# Reading a Modeled Antibody Interface on a Macrophage Migration Inhibitory Factor Homolog

Our target is the macrophage migration inhibitory factor homolog from Pentapetalae, possibly one domain of it, and the binder is an antibody Fv made of a VH and a VL chain.

Target: MPCLYISTNINLDGVNIDPIFSQATTAVSTIIGKPEKFVMVILKGSVPISFEGNKEPAAYAEIVSMGGINSEVKRKLINTLGTILQSNLSIPRTRFFLKVFDTTVFRTKSKM

Starting binder: VH: QVQLQQSRAELARPGASVKMSCKASGYTLSAPEVQWVKQRPGQALEWIGYININIKTTKNNQKFKDKATLTADKSSSTAYMQLSSLTSDDSAVYYCARLVATEEYWGQGTTLTVSS VL: DIVLTQSPAILSVTPGDSVSLSCRASQSIIDELHWYQQRSHESPRLLITYAMDLQSGIPSRFSGNGSGTDFTLNINSVETEDFGMYFCQQVFTYPYTFGGGTKLEIK

Residues are numbered sequentially along each chain. Everything said here about structure and binding is inferred by computation; none of it has been observed in an experiment.

## 1. VH L99Y / VL Y94N

The first mutant pairs VH L99Y with VL Y94N. Bottom line on VH L99Y / VL Y94N: much poorer predicted binding. The parent stays the starting binder.

In the parent, VH Leu99, in CDR-H3, rests against the target's Thr83. VL Tyr94, in CDR-L3, lies against the target's Pro92. In the mutant, the model doesn't settle on a reliable placement for either new side chain, so there are no new contacts to read. One plausible factor is the lost aromatic ring at VL 94, since asparagine is smaller and more polar and suits a proline less well. But two substitutions arrive together, and this mutant can't divide the blame.

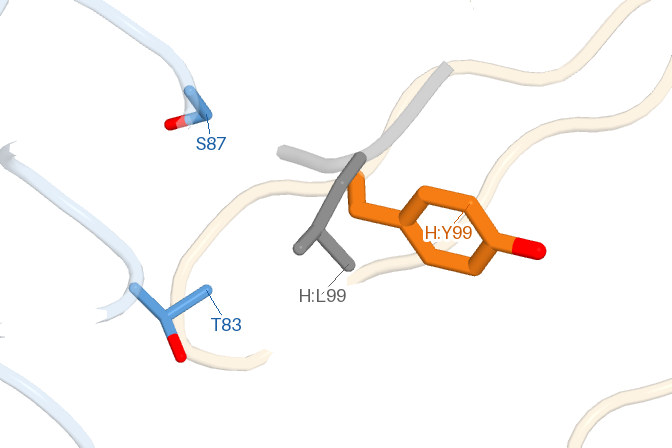
Close-up of VH L99Y, with the old side chain in gray, the new one in orange and the target's Thr83 and Ser87 in blue. Each close-up shows one of several predicted models, with close polar atoms joined by dashes; only those that persist from model to model count as bonds in the text.

## 2. VH Y50Q / VL E32Q

Next, VH Y50Q comes with VL E32Q. With VH Y50Q / VL E32Q, this binder is predicted to grip the target about the same. The parent is unchanged.

VH Tyr50, in CDR-H2, packs against the target's Ser90; glutamine there only grazes the target's Gln86. VL Glu32, in CDR-L1, starts with a salt bridge to the target's Arg93. Glutamine has no charge, so that bridge goes, and a hydrogen bond to the target's Asn79 appears instead. Nearby, VL Asp31 gains a salt bridge to the target's Arg75. My inference is that this new charge pairing helps offset the one that is lost.

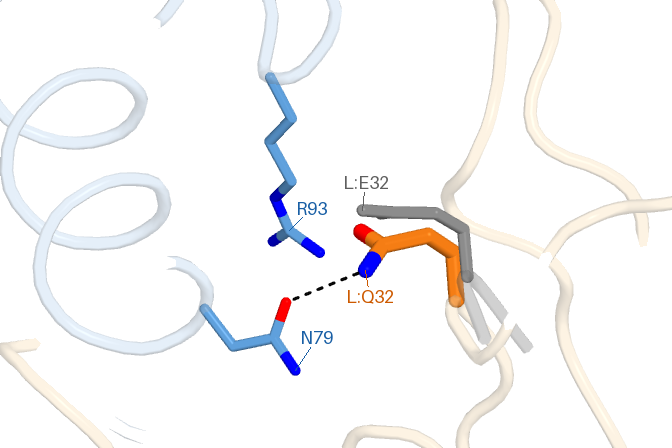
Close-up of VL E32Q, with the target's Asn79 and Arg93.

## 3. VH E33Q / VL V91S

Here the mutant carries VH E33Q and VL V91S. The VH E33Q / VL V91S change seems to do nothing to predicted binding. We keep the same parent.

VH Glu33 sits in CDR-H1. Its backbone hydrogen-bonds to the backbone of the target's Ser87, and its side chain packs on Ser87 and hydrogen-bonds to the target's Ser90. Glutamine keeps every one of those contacts. It is nearly the same size and still polar, which suggests that the negative charge itself matters little here. VL Val91, in CDR-L3, only brushes the target's Arg93, and serine loses even that, so there was little to give up.

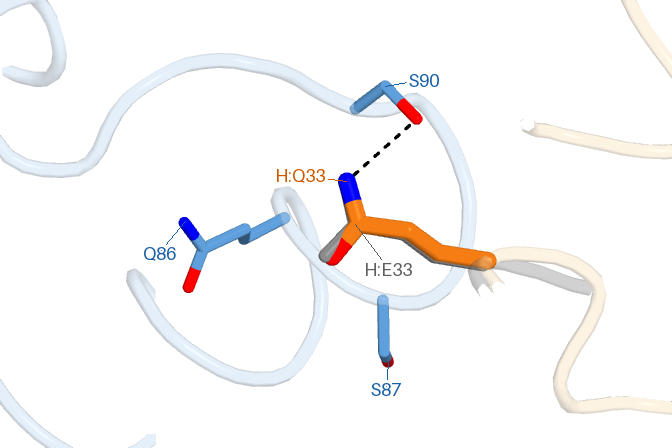
Close-up of VH E33Q, with the target's Gln86, Ser87 and Ser90.

## 4. VH Y50Q / VH T102E

VH Y50Q returns, now beside VH T102E. What is modeled in this case is VH Y50Q / VH T102E, and it appears to impair predicted binding severely. The parent holds.

VH Thr102, in CDR-H3, packs against the target's Thr80 in the parent. In the mutant, neither Gln50 nor Glu102 has a placement we can trust. Yet VH Y50Q made no clear difference when it came with VL E32Q, so suspicion falls on T102E. A reasonable inference is that a larger, charged glutamate fits poorly where a small threonine met another threonine. It remains a suspicion, because T102E is never seen alone.

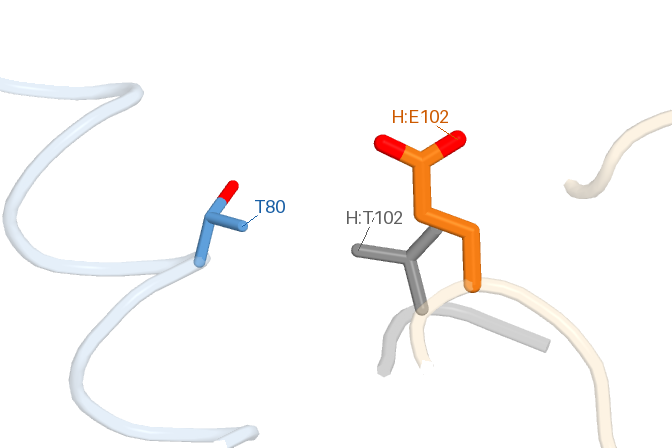
Close-up of VH T102E, with the target's Thr80.

## 5. VH L99Y / VL D31E

Now VH L99Y comes back, this time with VL D31E. If you make VH L99Y / VL D31E in this binder, predicted binding to the target stays put. The parent doesn't change.

VH Tyr99 gives up the packing on the target's Thr83 and just skims Ser87. VH Thr102 also loses its packing on Thr80, while VH Ile55, in CDR-H2, picks up the target's Val15. On the light chain, VL Asp31 in CDR-L1 hydrogen-bonds to the target's Asn79; glutamate, one carbon longer, forms a salt bridge with Arg75 instead. That charge pairing may pay for what the heavy chain loses. It also tells us that L99Y need not be ruinous, which shifts some suspicion in the first mutant toward VL Y94N.

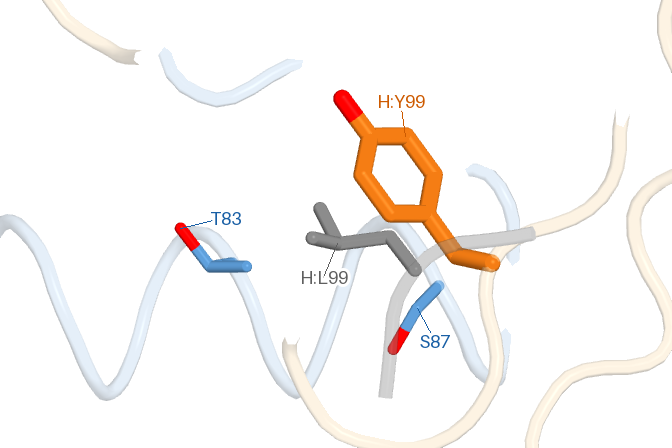
Close-up of VH L99Y in this second pairing, with the target's Thr83 and Ser87.

## 6. VL D31I / VL E32Q

Both substitutions now sit side by side in CDR-L1: VL D31I and VL E32Q. Bottom line on VL D31I / VL E32Q: much poorer predicted binding. The parent stays.

The parent has Asp31 hydrogen-bonded to the target's Asn79, and Glu32 both packed on and salt-bridged to Arg93. Neither replacement has a dependable placement. Since E32Q was tolerated in another pairing, D31I is the likelier problem. Isoleucine can neither hydrogen-bond through its side chain nor carry a charge, whereas glutamate at 31 could still meet Arg75.

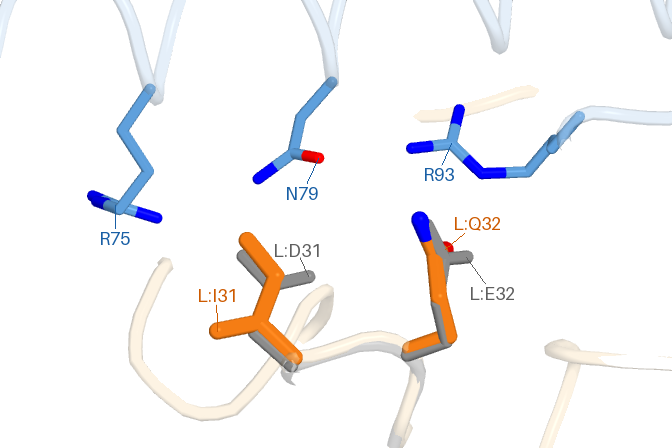
Close-up of VL D31I and VL E32Q laid onto the earlier design's pose, with the target's Arg75, Asn79 and Arg93.

## 7. VH S30T / VL Y94N

This mutant joins VH S30T to VL Y94N. With VH S30T / VL Y94N, this binder is predicted to grip the target worse. We go on with the same parent.

VH Ser30, in CDR-H1, uses its backbone to hydrogen-bond to the target's Gln23; Thr30 keeps no steady contact. VL Asn94 likewise has none, so the packing on the target's Pro92 is gone, and neighboring VL Tyr96 drops its hydrogen bond to Gln86. Losing an aromatic ring beside the proline is again a sensible partial explanation. VL Y94N has now appeared in two losing mutants, though never alone.

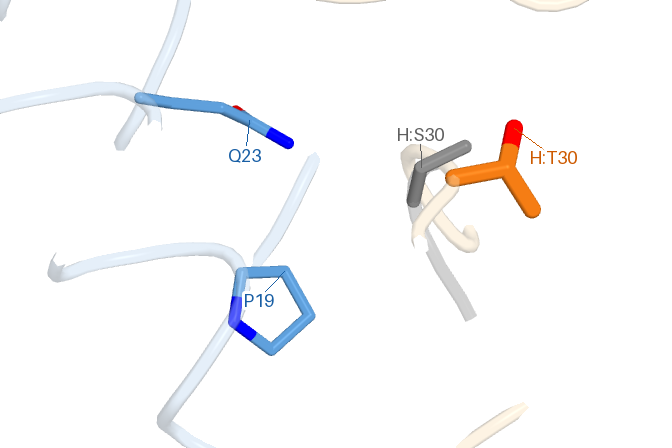
Close-up of VH S30T, with the target's Pro19 and Gln23.

## 8. VH I55L / VL F92K

We turn to VH I55L with VL F92K. The VH I55L / VL F92K change seems to help predicted binding. This mutant becomes the new parent.

At VH 55, leucine keeps isoleucine's packing on the target's Leu89, one greasy side chain for another. VL Phe92, in CDR-L3, packs on the target's Thr94, while Lys92 scarcely reaches it. Elsewhere, VH Thr57 gains a hydrogen bond to Ser90 and VL Asp31 a salt bridge to Arg75. Against that, VH Glu33 loses its hydrogen bond to Ser90, VH Tyr50 its packing there, and VL Glu32 its packing on Arg93. With gains and losses this mixed, the contacts don't really explain the improvement.

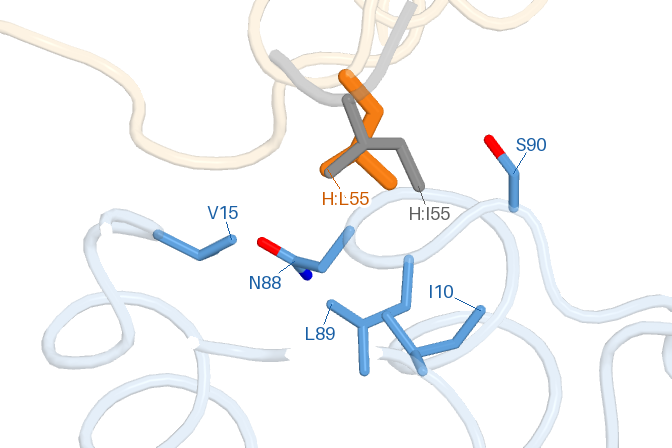
Close-up of VH I55L, with the target's Ile10, Val15, Asn88, Leu89 and Ser90.

## 9. VH A31D / VH P32R

On that new parent, two neighbors in CDR-H1 change: VH A31D and VH P32R. What is modeled in this case is VH A31D / VH P32R, and it appears to impair predicted binding. The parent stays put.

Asp31 makes only light contact, as Ala31 did, though it now reaches the target's Asn16 and Pro19. Arg32 trades proline's packing on Asn88 for a hydrogen bond to it, and packs on Ser87. Several neighboring contacts even return, including VH Glu33 to Ser90, though VH Thr57 loses its hydrogen bond there. On contacts alone this mutant looks respectable, so they leave the loss unexplained.

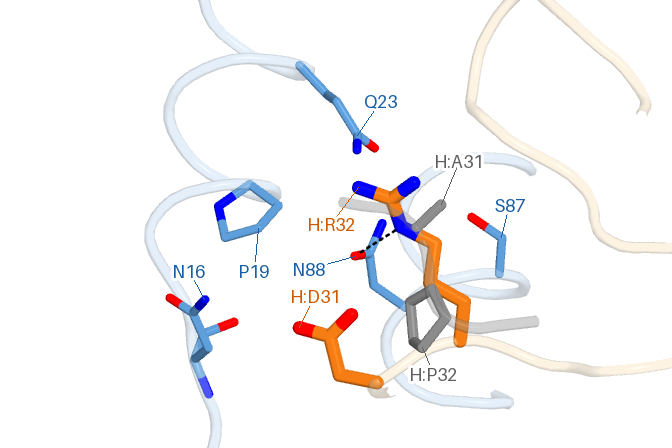
Close-up of VH A31D and VH P32R, with the target's Asn16, Pro19, Gln23, Ser87 and Asn88.

## 10. VH N54Q / VL E32L

Now VH N54Q is combined with VL E32L. If you make VH N54Q / VL E32L in this binder, predicted binding to the target goes up by a large margin. This is our new parent.

VH Asn54, in CDR-H2, has no steady contact. Gln54 packs on the target's Val15, and its side chain hydrogen-bonds to the backbone of Asn16. The extra carbon in glutamine plausibly provides the reach. At VL 32, leucine gives up the salt bridge to Arg93 but packs against that residue. VH Glu33 and VH Tyr50 also recover contacts with Ser90, while VH Thr57 and VL Tyr50 each lose a hydrogen bond. The pair shares the credit.

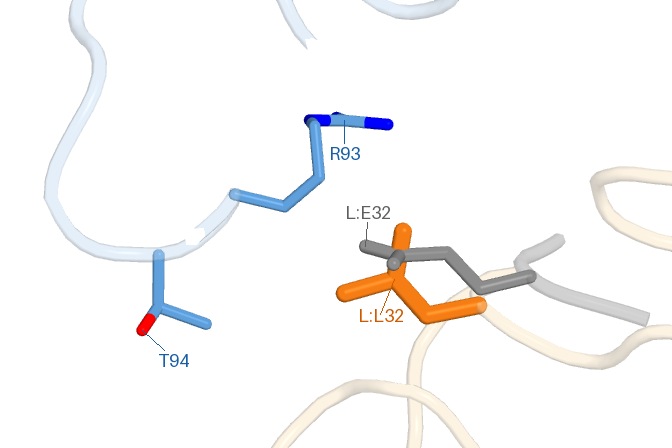
Close-up of VL E32L, with the target's Arg93 and Thr94.

## 11. VH A31I / VL Y96E

This mutant has VH A31I and VL Y96E. Bottom line on VH A31I / VL Y96E: poorer predicted binding. The parent is retained.

Ile31 is bigger than alanine but still touches the target only lightly. VL Tyr96, in CDR-L3, hydrogen-bonds to the target's Gln86; Glu96 merely grazes it. VH Ser30 also loses its backbone hydrogen bond to Gln23, and VH Glu33 its contacts with Gln86 and its hydrogen bond to Ser90. Swapping an aromatic ring for a charged side chain at VL 96 may contribute, but the pairing leaves that open.

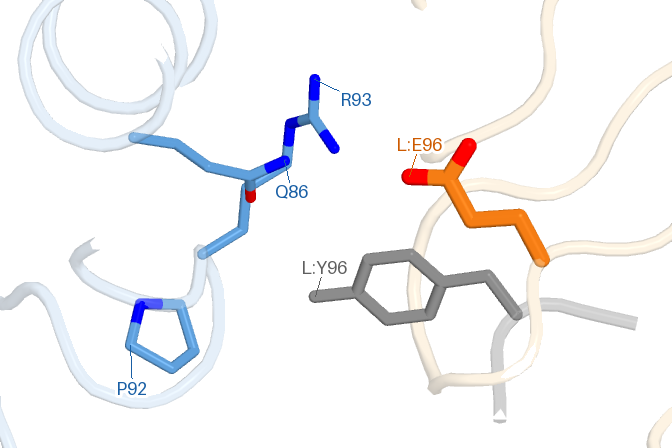
Close-up of VL Y96E, with the target's Gln86, Pro92 and Arg93.

## 12. VH E33G / VH Q54N

Here VH E33G joins VH Q54N, which restores the original asparagine. With VH E33G / VH Q54N, this binder is predicted to grip the target far worse. The parent survives.

Gly33 keeps the backbone pairing with the target's Ser87, but the side chain's packing and its hydrogen bond to Ser90 vanish. Asn54 loses both Val15 and Asn16. VH Tyr50 gains hydrogen bonds to Ser90 and the backbone of Gln86, evidently not enough to compensate in the prediction. The simplest inference is that both positions lose useful side-chain length, though we can't say which costs more.

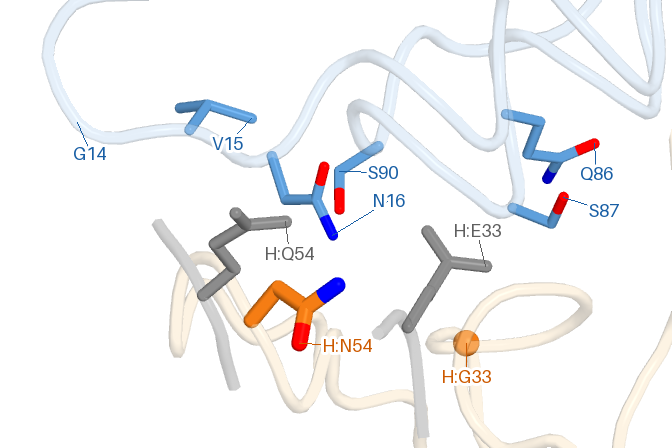
Close-up of VH E33G and VH Q54N, with the target's Gly14, Val15, Asn16, Gln86, Ser87 and Ser90.

## 13. VH E104M / VL I30R

The next pair is VH E104M and VL I30R. The VH E104M / VL I30R change seems to help predicted binding. It becomes the parent.

VH 104, in CDR-H3, has no steady target contact before or after. VL 30, in CDR-L1, has none before, and Arg30 then lies near the target's Arg93, where like charges should, if anything, repel. VH Leu99 gains a backbone hydrogen bond to Ser87, but nothing here shows how either substitution would cause that. The gain is not explained by direct contacts.

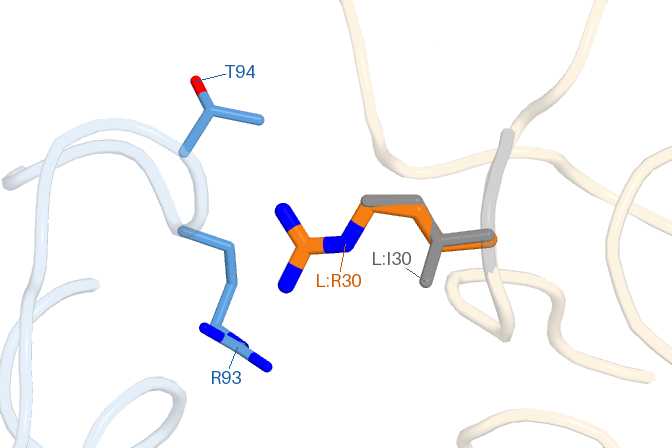
Close-up of VL I30R, with the target's Arg93 and Thr94.

## 14. VH E33S / VH N52I

We return to VH 33 with E33S, alongside VH N52I. What is modeled in this case is VH E33S / VH N52I, and it appears to impair predicted binding severely. The parent is kept.

Ser33 holds the backbone pairing and packing on the target's Ser87 but loses Gln86 and the hydrogen bond to Ser90. VH Asn52, in CDR-H2, hydrogen-bonds to Ser90 and the backbone of Asn88. Ile52 packs on Asn88, Leu89 and Ser90, but its hydrocarbon side chain can't hydrogen-bond, a likely part of the cost. Contacts from VH Gln54, Leu55 and Lys74 to Val15, Ile10 and Gly14 disappear too.

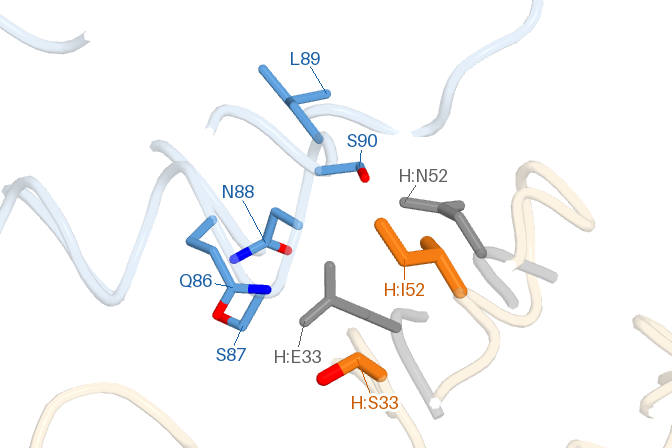
Close-up of VH E33S and VH N52I, with the target's Gln86, Ser87, Asn88, Leu89 and Ser90.

## 15. VH S30N / VL Y96F

This mutant combines VH S30N with VL Y96F. If you make VH S30N / VL Y96F in this binder, predicted binding to the target stays put. The parent is not replaced.

Asn30 keeps the packing on the target's Pro19 and adds a backbone hydrogen bond to Gln23. Phe96 loses tyrosine's hydrogen bond to Gln86 and only skims that residue. Phenylalanine does keep the aromatic ring, which may be why it is tolerated in this pairing while glutamate came with a loss.

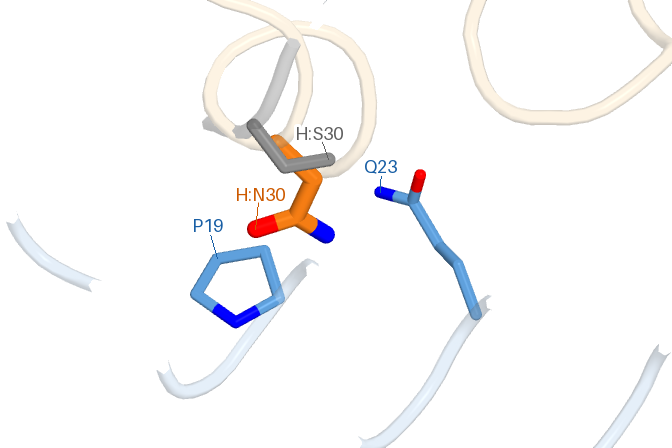
Close-up of VH S30N, with the target's Pro19 and Gln23.

## The best design

The overall best is the parent from VH E104M / VL I30R. It carries VH N54Q / I55L / E104M and VL I30R / E32L / F92K, and is predicted to bind far better than the starting binder.

Final binder: VH: QVQLQQSRAELARPGASVKMSCKASGYTLSAPEVQWVKQRPGQALEWIGYINIQLKTTKNNQKFKDKATLTADKSSSTAYMQLSSLTSDDSAVYYCARLVATEMYWGQGTTLTVSS VL: DIVLTQSPAILSVTPGDSVSLSCRASQSIRDLLHWYQQRSHESPRLLITYAMDLQSGIPSRFSGNGSGTDFTLNINSVETEDFGMYFCQQVKTYPYTFGGGTKLEIK

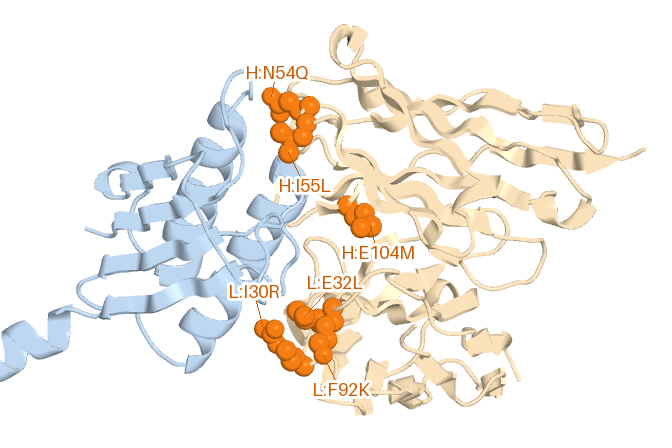
The whole final complex, with the target in pale blue, the binder in pale orange and the side chains that differ from the start as orange spheres.

## What this target wants from a binder

The predictions favor a heavy chain that reaches two stretches of the target. Around Gln86 to Ser90, VH 33 wants a long polar side chain: glutamate and glutamine both serve, while glycine and serine appear only in badly weakened pairs. VH 52 favors asparagine's hydrogen bonding over isoleucine's grease. VH 55 suits a hydrophobic residue against Leu89. Around Val15 and Asn16, VH 54 favors glutamine over the shorter asparagine, though always with a second substitution in play.

In CDR-H3, keep VH 102 small and uncharged; glutamate is the main suspect in a large loss. VH 99 tolerates tyrosine in one pairing but not another. In CDR-H1, changes at VH 31 and 32 have brought only losses, for reasons the contacts don't settle.

On the light chain, VL 31 wants an acid near Asn79 and Arg75, and isoleucine looks like a poor choice. VL 94 favors tyrosine against Pro92, and VL 96 an aromatic ring near Gln86 rather than a glutamate. VL 32 is more forgiving: glutamine is tolerated in one pairing, and leucine against Arg93 belongs to the best design. Lysine at VL 92, arginine at VL 30 and methionine at VH 104 came with gains, but their contacts don't say why, so treat them as leads rather than rules.